Nanobody design against a helix-turn-helix DNA binding domain protein

Target sequence: MNERAQFLVKYLADQHGIGITEDIAREDISTQVDRVAERMRIGRQAAKYYVTEDYLRKFGDFVANAIREAQAADPRRGLRAVPPAD

Starting nanobody: EVQLVESGGGLVQPGRSLTLSCAASGFTISSIAMGWYRQAPGKQRELVAAILQHITIYADSVKGRFTISRDNAKNSIYLQMNSLRPEDTALYYCAIKVREFWLGFAIEGEWYWGQGTQVTVSS

The site on this helix-turn-helix protein was mostly helical. Numbering runs sequentially along each chain, not by an antibody scheme. The binder's CDR2 loop lay against target D28 and the nonpolar V63, A66 and I67. CDR3 covered the target's aromatic Y55, F59 and F62 and reached its charged R35, R39 and E69.

All structures and binding changes were computed, and none was confirmed by measurement. Each round mutated the baseline, the best design up to that point.

Round 1. S to W at position 30 with F to M at 101 was predicted to preserve affinity, and neither was kept. In CDR1, W30 traded a hydrogen bond to target R35 for glancing contact. In CDR3, M101 met the same target Y55, K58, F59 and F62 as phenylalanine, suggesting that a flexible nonpolar chain could stand in for the ring.

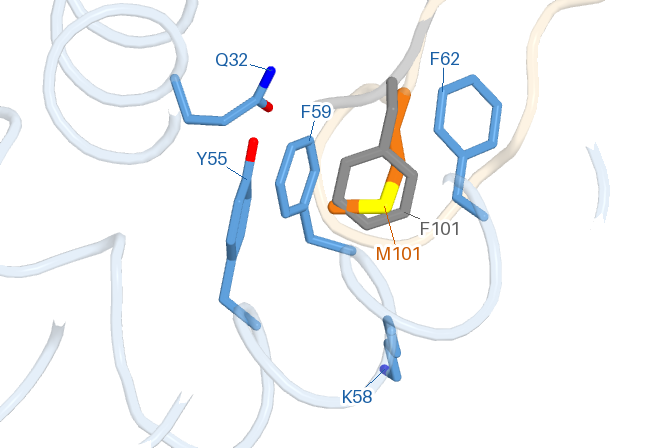
F to M at position 101, with the old side chain gray, the new one orange, and target Y55, K58, F59 and F62 blue. In every panel, a dashed line is a polar contact in that particular model; the text follows the consensus of the predictions, so the two can differ.

Round 2. The variant with R to D at position 99 and G to W at 104, both in CDR3, was expected to bind about as well as the baseline, which stood. D99 stayed against target F62 but lost A66 and the salt bridge to E69. Position 104 went from grazing target Y55 and K58 to grazing Y50. New contacts elsewhere, including binder I32 against target F62, may have offset the losses.

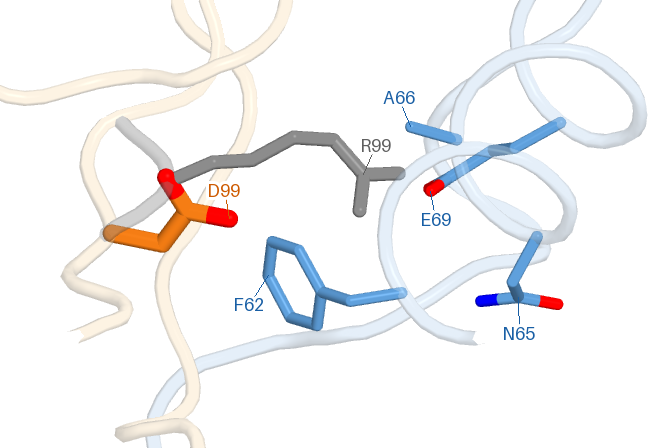
R to D at position 99, with target F62, A66 and E69.

Round 3. In a word, the prediction for H to Y at position 54 with G to Y at 104 was worse. The variant could not be placed reliably. Binder H54 had hydrogen-bonded to target D28 through both backbone and side chain, which a larger ring may have disturbed, though neither mutation was tested alone.

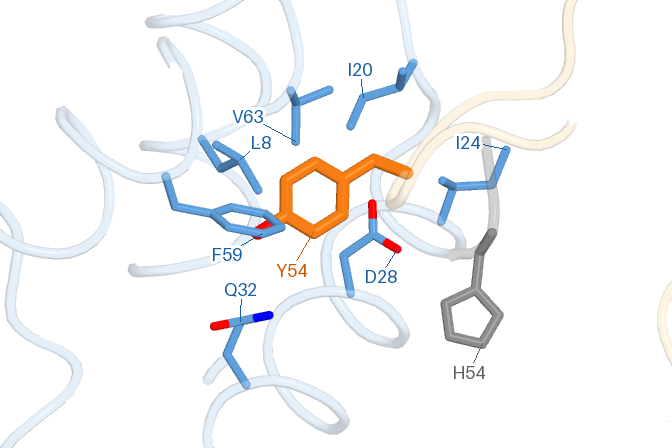
H to Y at position 54, laid onto the earlier pose, with target I24, D28 and Q32.

Round 4. With F to M at position 101 and W to L at 111, predicted affinity fell sharply, and no dependable pose emerged. W111 in CDR3 had rested on target E69 and hydrogen-bonded to it, a bond leucine's side chain cannot make. Since M101 was tolerated in round 1, suspicion fell on L111 or the combination.

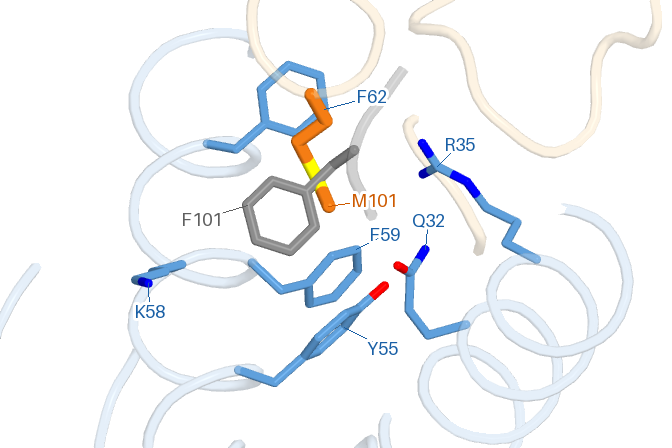
F to M at position 101, with target R35, Y55, F59 and F62.

Round 5. Put simply, W to F at position 102 left the modelled binder sticking much as before, and the baseline was retained. Tryptophan at this CDR3 position had lain against target R39. The smaller ring also reached target V36 and M40, without evident benefit.

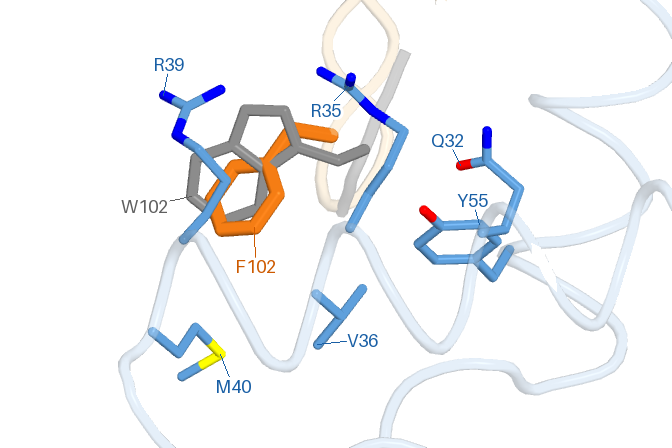
W to F at position 102, with target V36, R39 and M40.

Round 6. F to N at position 101 with L to I at 103 was predicted to reduce affinity greatly. Binder F101 had sat among the target's aromatic rings, and L103 against target M40 and Y50. The variant's placement was uncertain, but a polar amide and a differently branched chain may have fitted these nonpolar surfaces poorly.

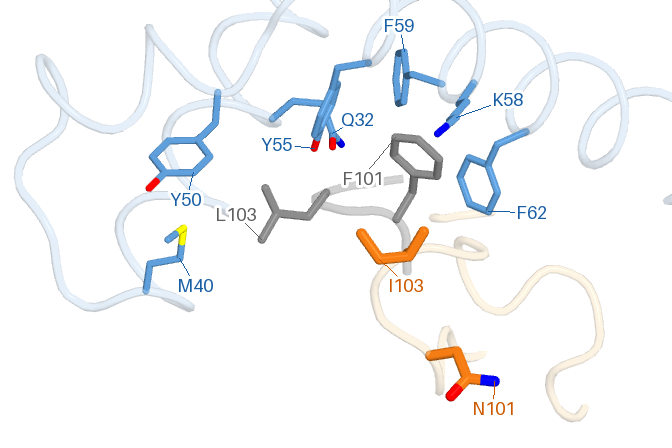
F to N at position 101 and L to I at 103, laid onto the earlier pose, with target M40, Y50, Y55, F59 and F62.

Round 7. The variant with E to Y at position 110 and Y to D at 112, late in CDR3, was expected to bind less tightly. E110 had brushed target R80, whereas Y110 lay against target L79; position 112 had no lasting contact either way. The cost may have been indirect, as binder H54 lost a hydrogen bond to target D28 and binder K97 lost its packing against target E69.

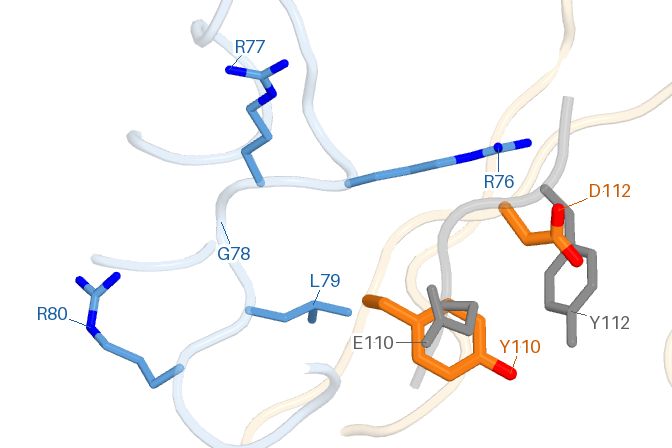
E to Y at position 110 and Y to D at 112, with target L79 and R80.

Round 8. For L to V at position 52, the one-word prediction was better, and V52 entered the baseline. This CDR2 residue kept target V63 and A66 and added I67. The shorter, beta-branched side chain probably sat more snugly against that nonpolar helix face.

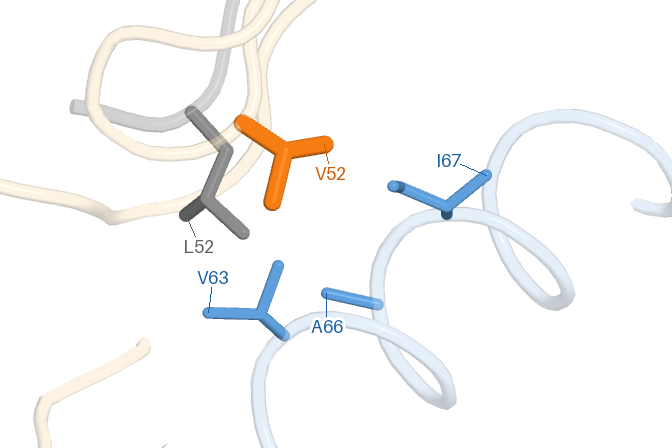
L to V at position 52, with target V63, A66 and I67.

Round 9. With Q to E at position 53 and R to A at 99, predicted affinity climbed, and both were carried forward. In CDR2, E53 stayed on target F59 and gained a salt bridge to target R35, despite lying near the target's acidic D28. A99 kept target F62 while giving up A66 and the E69 salt bridge. Either the new charge pair or the reduced bulk could have helped.

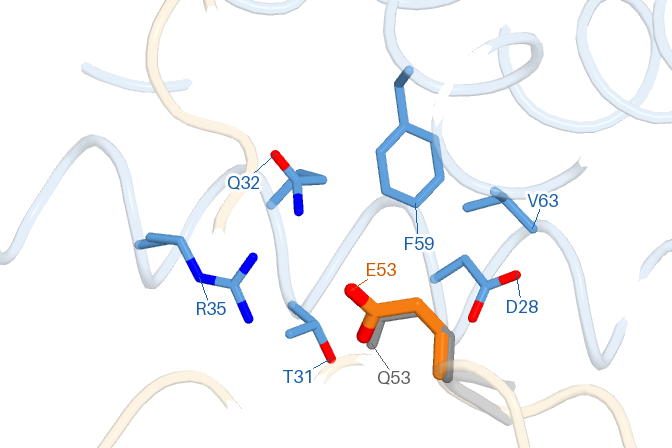
Q to E at position 53, with target D28, R35 and F59.

Round 10. I to V at position 29 with V to F at 52 made the modelled binder stick less tightly. In CDR1, position 29 lost a faint contact with target R39. F52 kept target A66 and I67 and added A70, but binder I55 came off target I67, so the ring may have crowded its own loop.

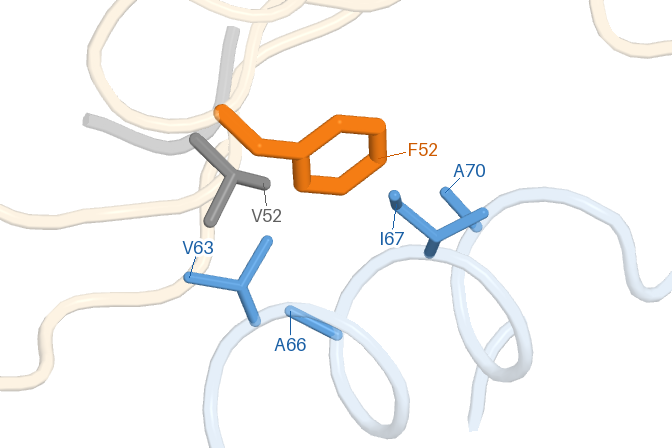
V to F at position 52, with target A66, I67 and A70.

Round 11. V to T at position 52 with E to D at 53 was predicted to weaken binding greatly. T52 held target I67 but lost A66. D53 lost target F59 and the R35 salt bridge while remaining near D28. Plausibly, the hydroxyl suited the nonpolar patch poorly, and the shorter acid kept the repulsion without the attraction.

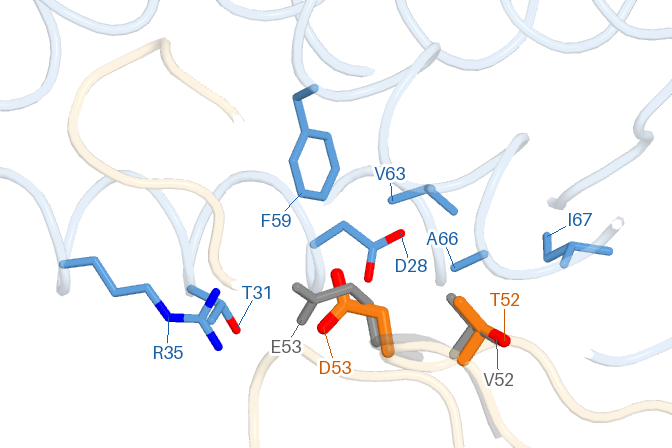
V to T at position 52 and E to D at 53, with target D28, R35, F59, A66 and I67.

Round 12. The variant with I to V at position 55, in CDR2, was expected to bind less tightly than the baseline. Both side chains touched target I20 and I67, so the contacts did not explain the result. Valine, one carbon smaller, may have filled the space less fully.

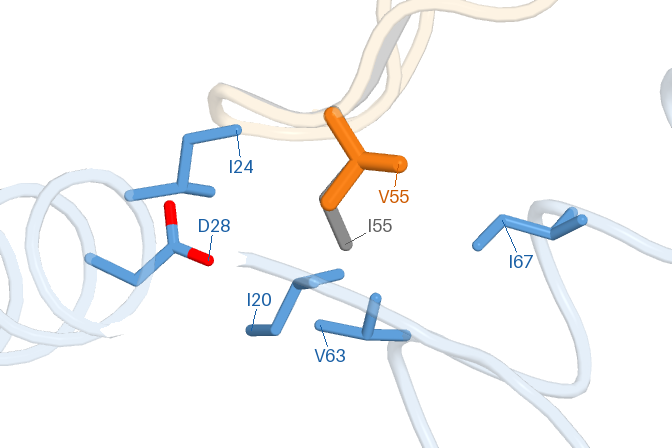
I to V at position 55, with target I20 and I67.

Round 13. The computed verdict on V to A at position 52 was, in a word, worse. Alanine retained target I67 but lost A66. Together with round 8, this suggested a preferred size between alanine and leucine.

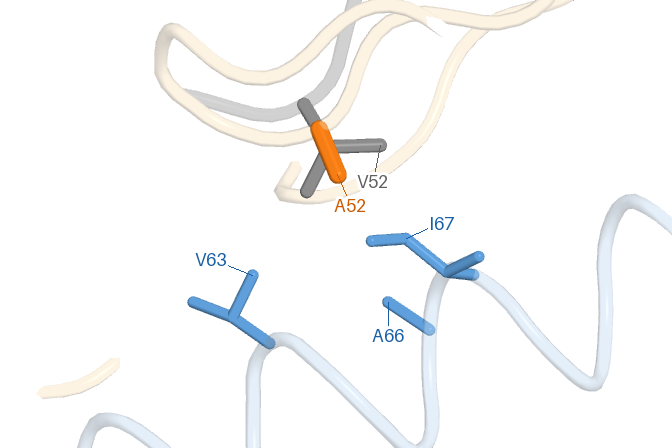
V to A at position 52, with target V63, A66 and I67.

Round 14. With F to D at position 101, predicted affinity slipped. Aspartate kept none of the ring's contacts with target Y55, K58, F59 and F62, probably because burying a charge there is costly. The binder shifted: its F105 moved onto target Y55 and F59, its E100 lost the salt bridge to target R39, and its L103 left target M40.

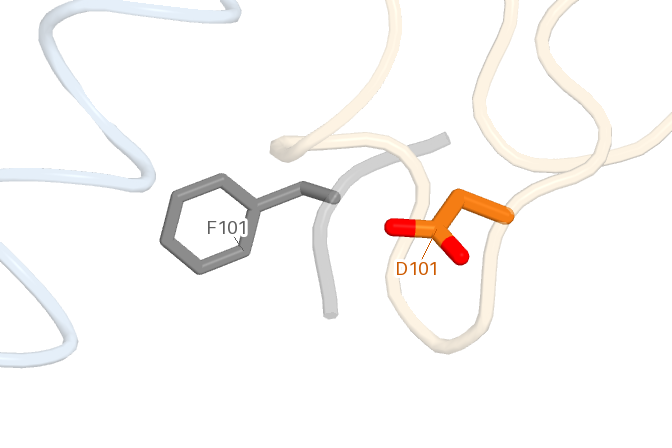
F to D at position 101, with the old binder laid onto the new pose and no target residue near enough to draw.

Round 15. Put simply, V to L at position 52 with I to V at 57 made the modelled binder stick far less tightly. L52 kept target A66 but lost I67, which binder I55 also left. V57, in CDR2, still touched target I67. Reversing round 8 probably contributed, while the share of V57 remained unknown.

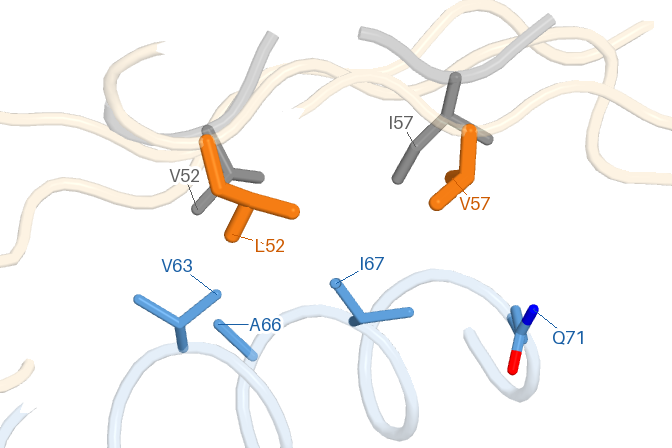
V to L at position 52 and I to V at 57, with target A66, I67 and Q71.

Round 16. V to W at position 52 with F to G at 101 was predicted to reduce affinity severely, and gave no trustworthy pose. Tryptophan was probably too large for valine's place against target A66 and I67, while glycine left no side chain for the target's aromatic cluster.

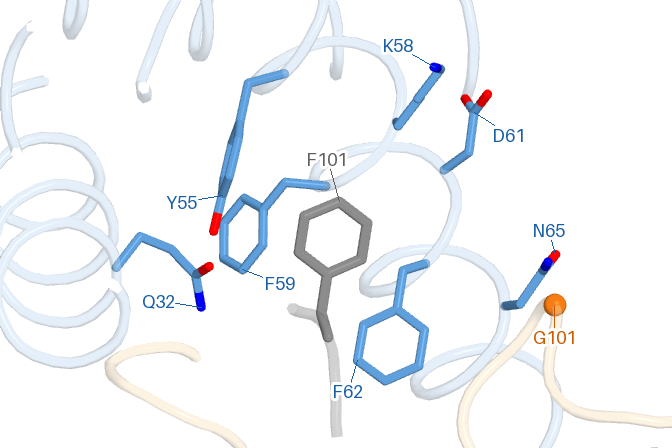
F to G at position 101, laid onto the earlier pose, with target Y55, F59 and F62.

Round 17. The variant with G to E at position 104 was expected to bind about as well as the baseline and was not kept. Glycine had only skimmed target Y55 and K58, whereas glutamate lay against K58 and formed a salt bridge. The cost of desolvating those charges, or binder A99 leaving target F62, may have cancelled any gain.

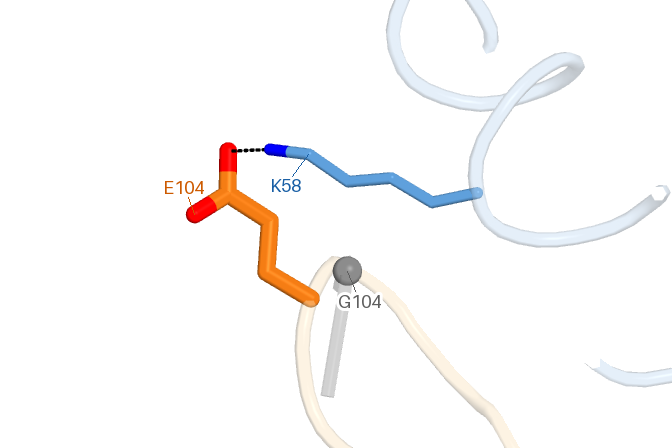
G to E at position 104, with target K58.

Round 18. In a word, E to D at position 100 with W to F at 102 was predicted to be better, and both joined the baseline. D100 kept the salt bridge to target R39, while F102 extended the ring's contacts from target R39 to R35 and V36. Binder I32 and V52 also gained target V63. F102 alone had been neutral on an earlier baseline, so the gain may have needed D100 or the intervening mutations.

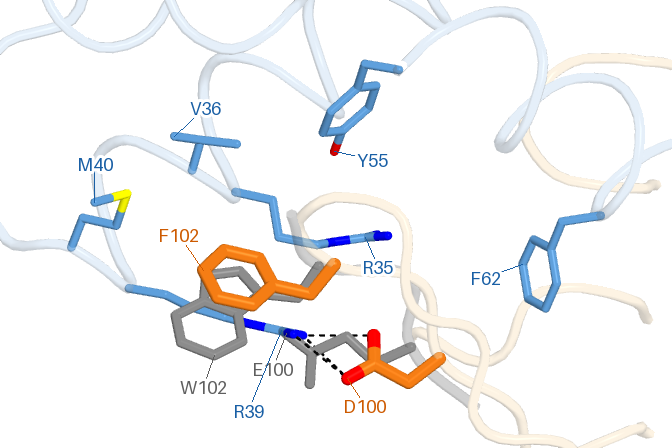
E to D at position 100 and W to F at 102, with target R35, V36 and R39.

Round 19. With S to T at position 31 in CDR1 and V to E at 98 in CDR3, predicted affinity was preserved, and the baseline stood. Neither position held a steady target contact before or after. Binder I32 lost target V63 and A66 at no apparent cost.

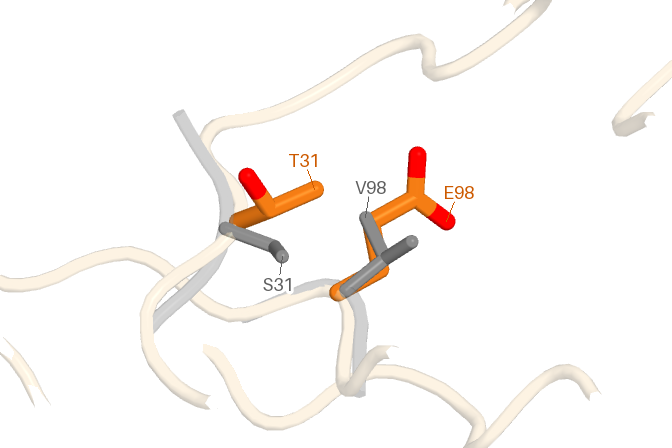
S to T at position 31 and V to E at 98, with no target residue near enough to draw.

The best design overall came from round 18: EVQLVESGGGLVQPGRSLTLSCAASGFTISSIAMGWYRQAPGKQRELVAAIVEHITIYADSVKGRFTISRDNAKNSIYLQMNSLRPEDTALYYCAIKVADFFLGFAIEGEWYWGQGTQVTVSS

It carried V52, E53, A99, D100 and F102 and was predicted to bind far better than the starting nanobody, with moderate confidence in the modelled interface.

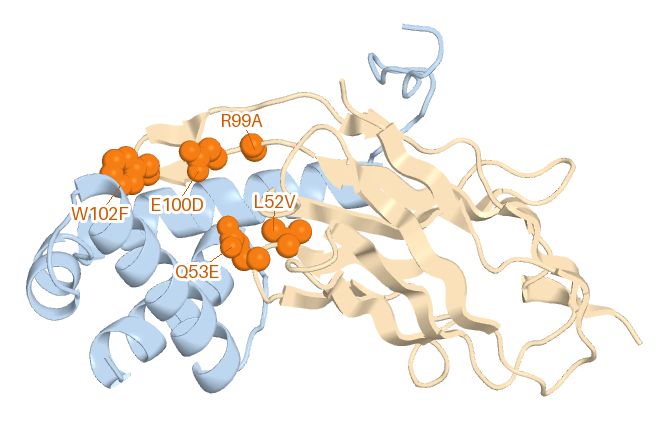
The final complex, with the target pale blue, the binder pale orange and side chains that differ from the start as orange spheres.

The predictions favored two nonpolar anchors. One was binder F101 against target Y55, K58, F59 and F62, where methionine was tolerated in one pairing. The other was in CDR2, with a compact valine at 52 against target V63, A66 and I67, and isoleucine rather than valine at 55 against target I20 and I67.

Around these, the favored binder had glutamate at 53 on target F59, although its salt bridge to target R35 was absent from the final model. It set an acid at 100 and an aromatic ring at 102 against target R39, and needed no arginine at 99. It also retained H54 and W111, hydrogen-bonded to target D28 and E69 respectively, and nonpolar I57 and L103, though these four were only mutated in pairs.

The predictions disfavored aspartate at binder position 101 and alanine or leucine at 52. Paired mutations also argued against asparagine or glycine at 101, threonine or an aromatic ring at 52, and the shorter acid at 53.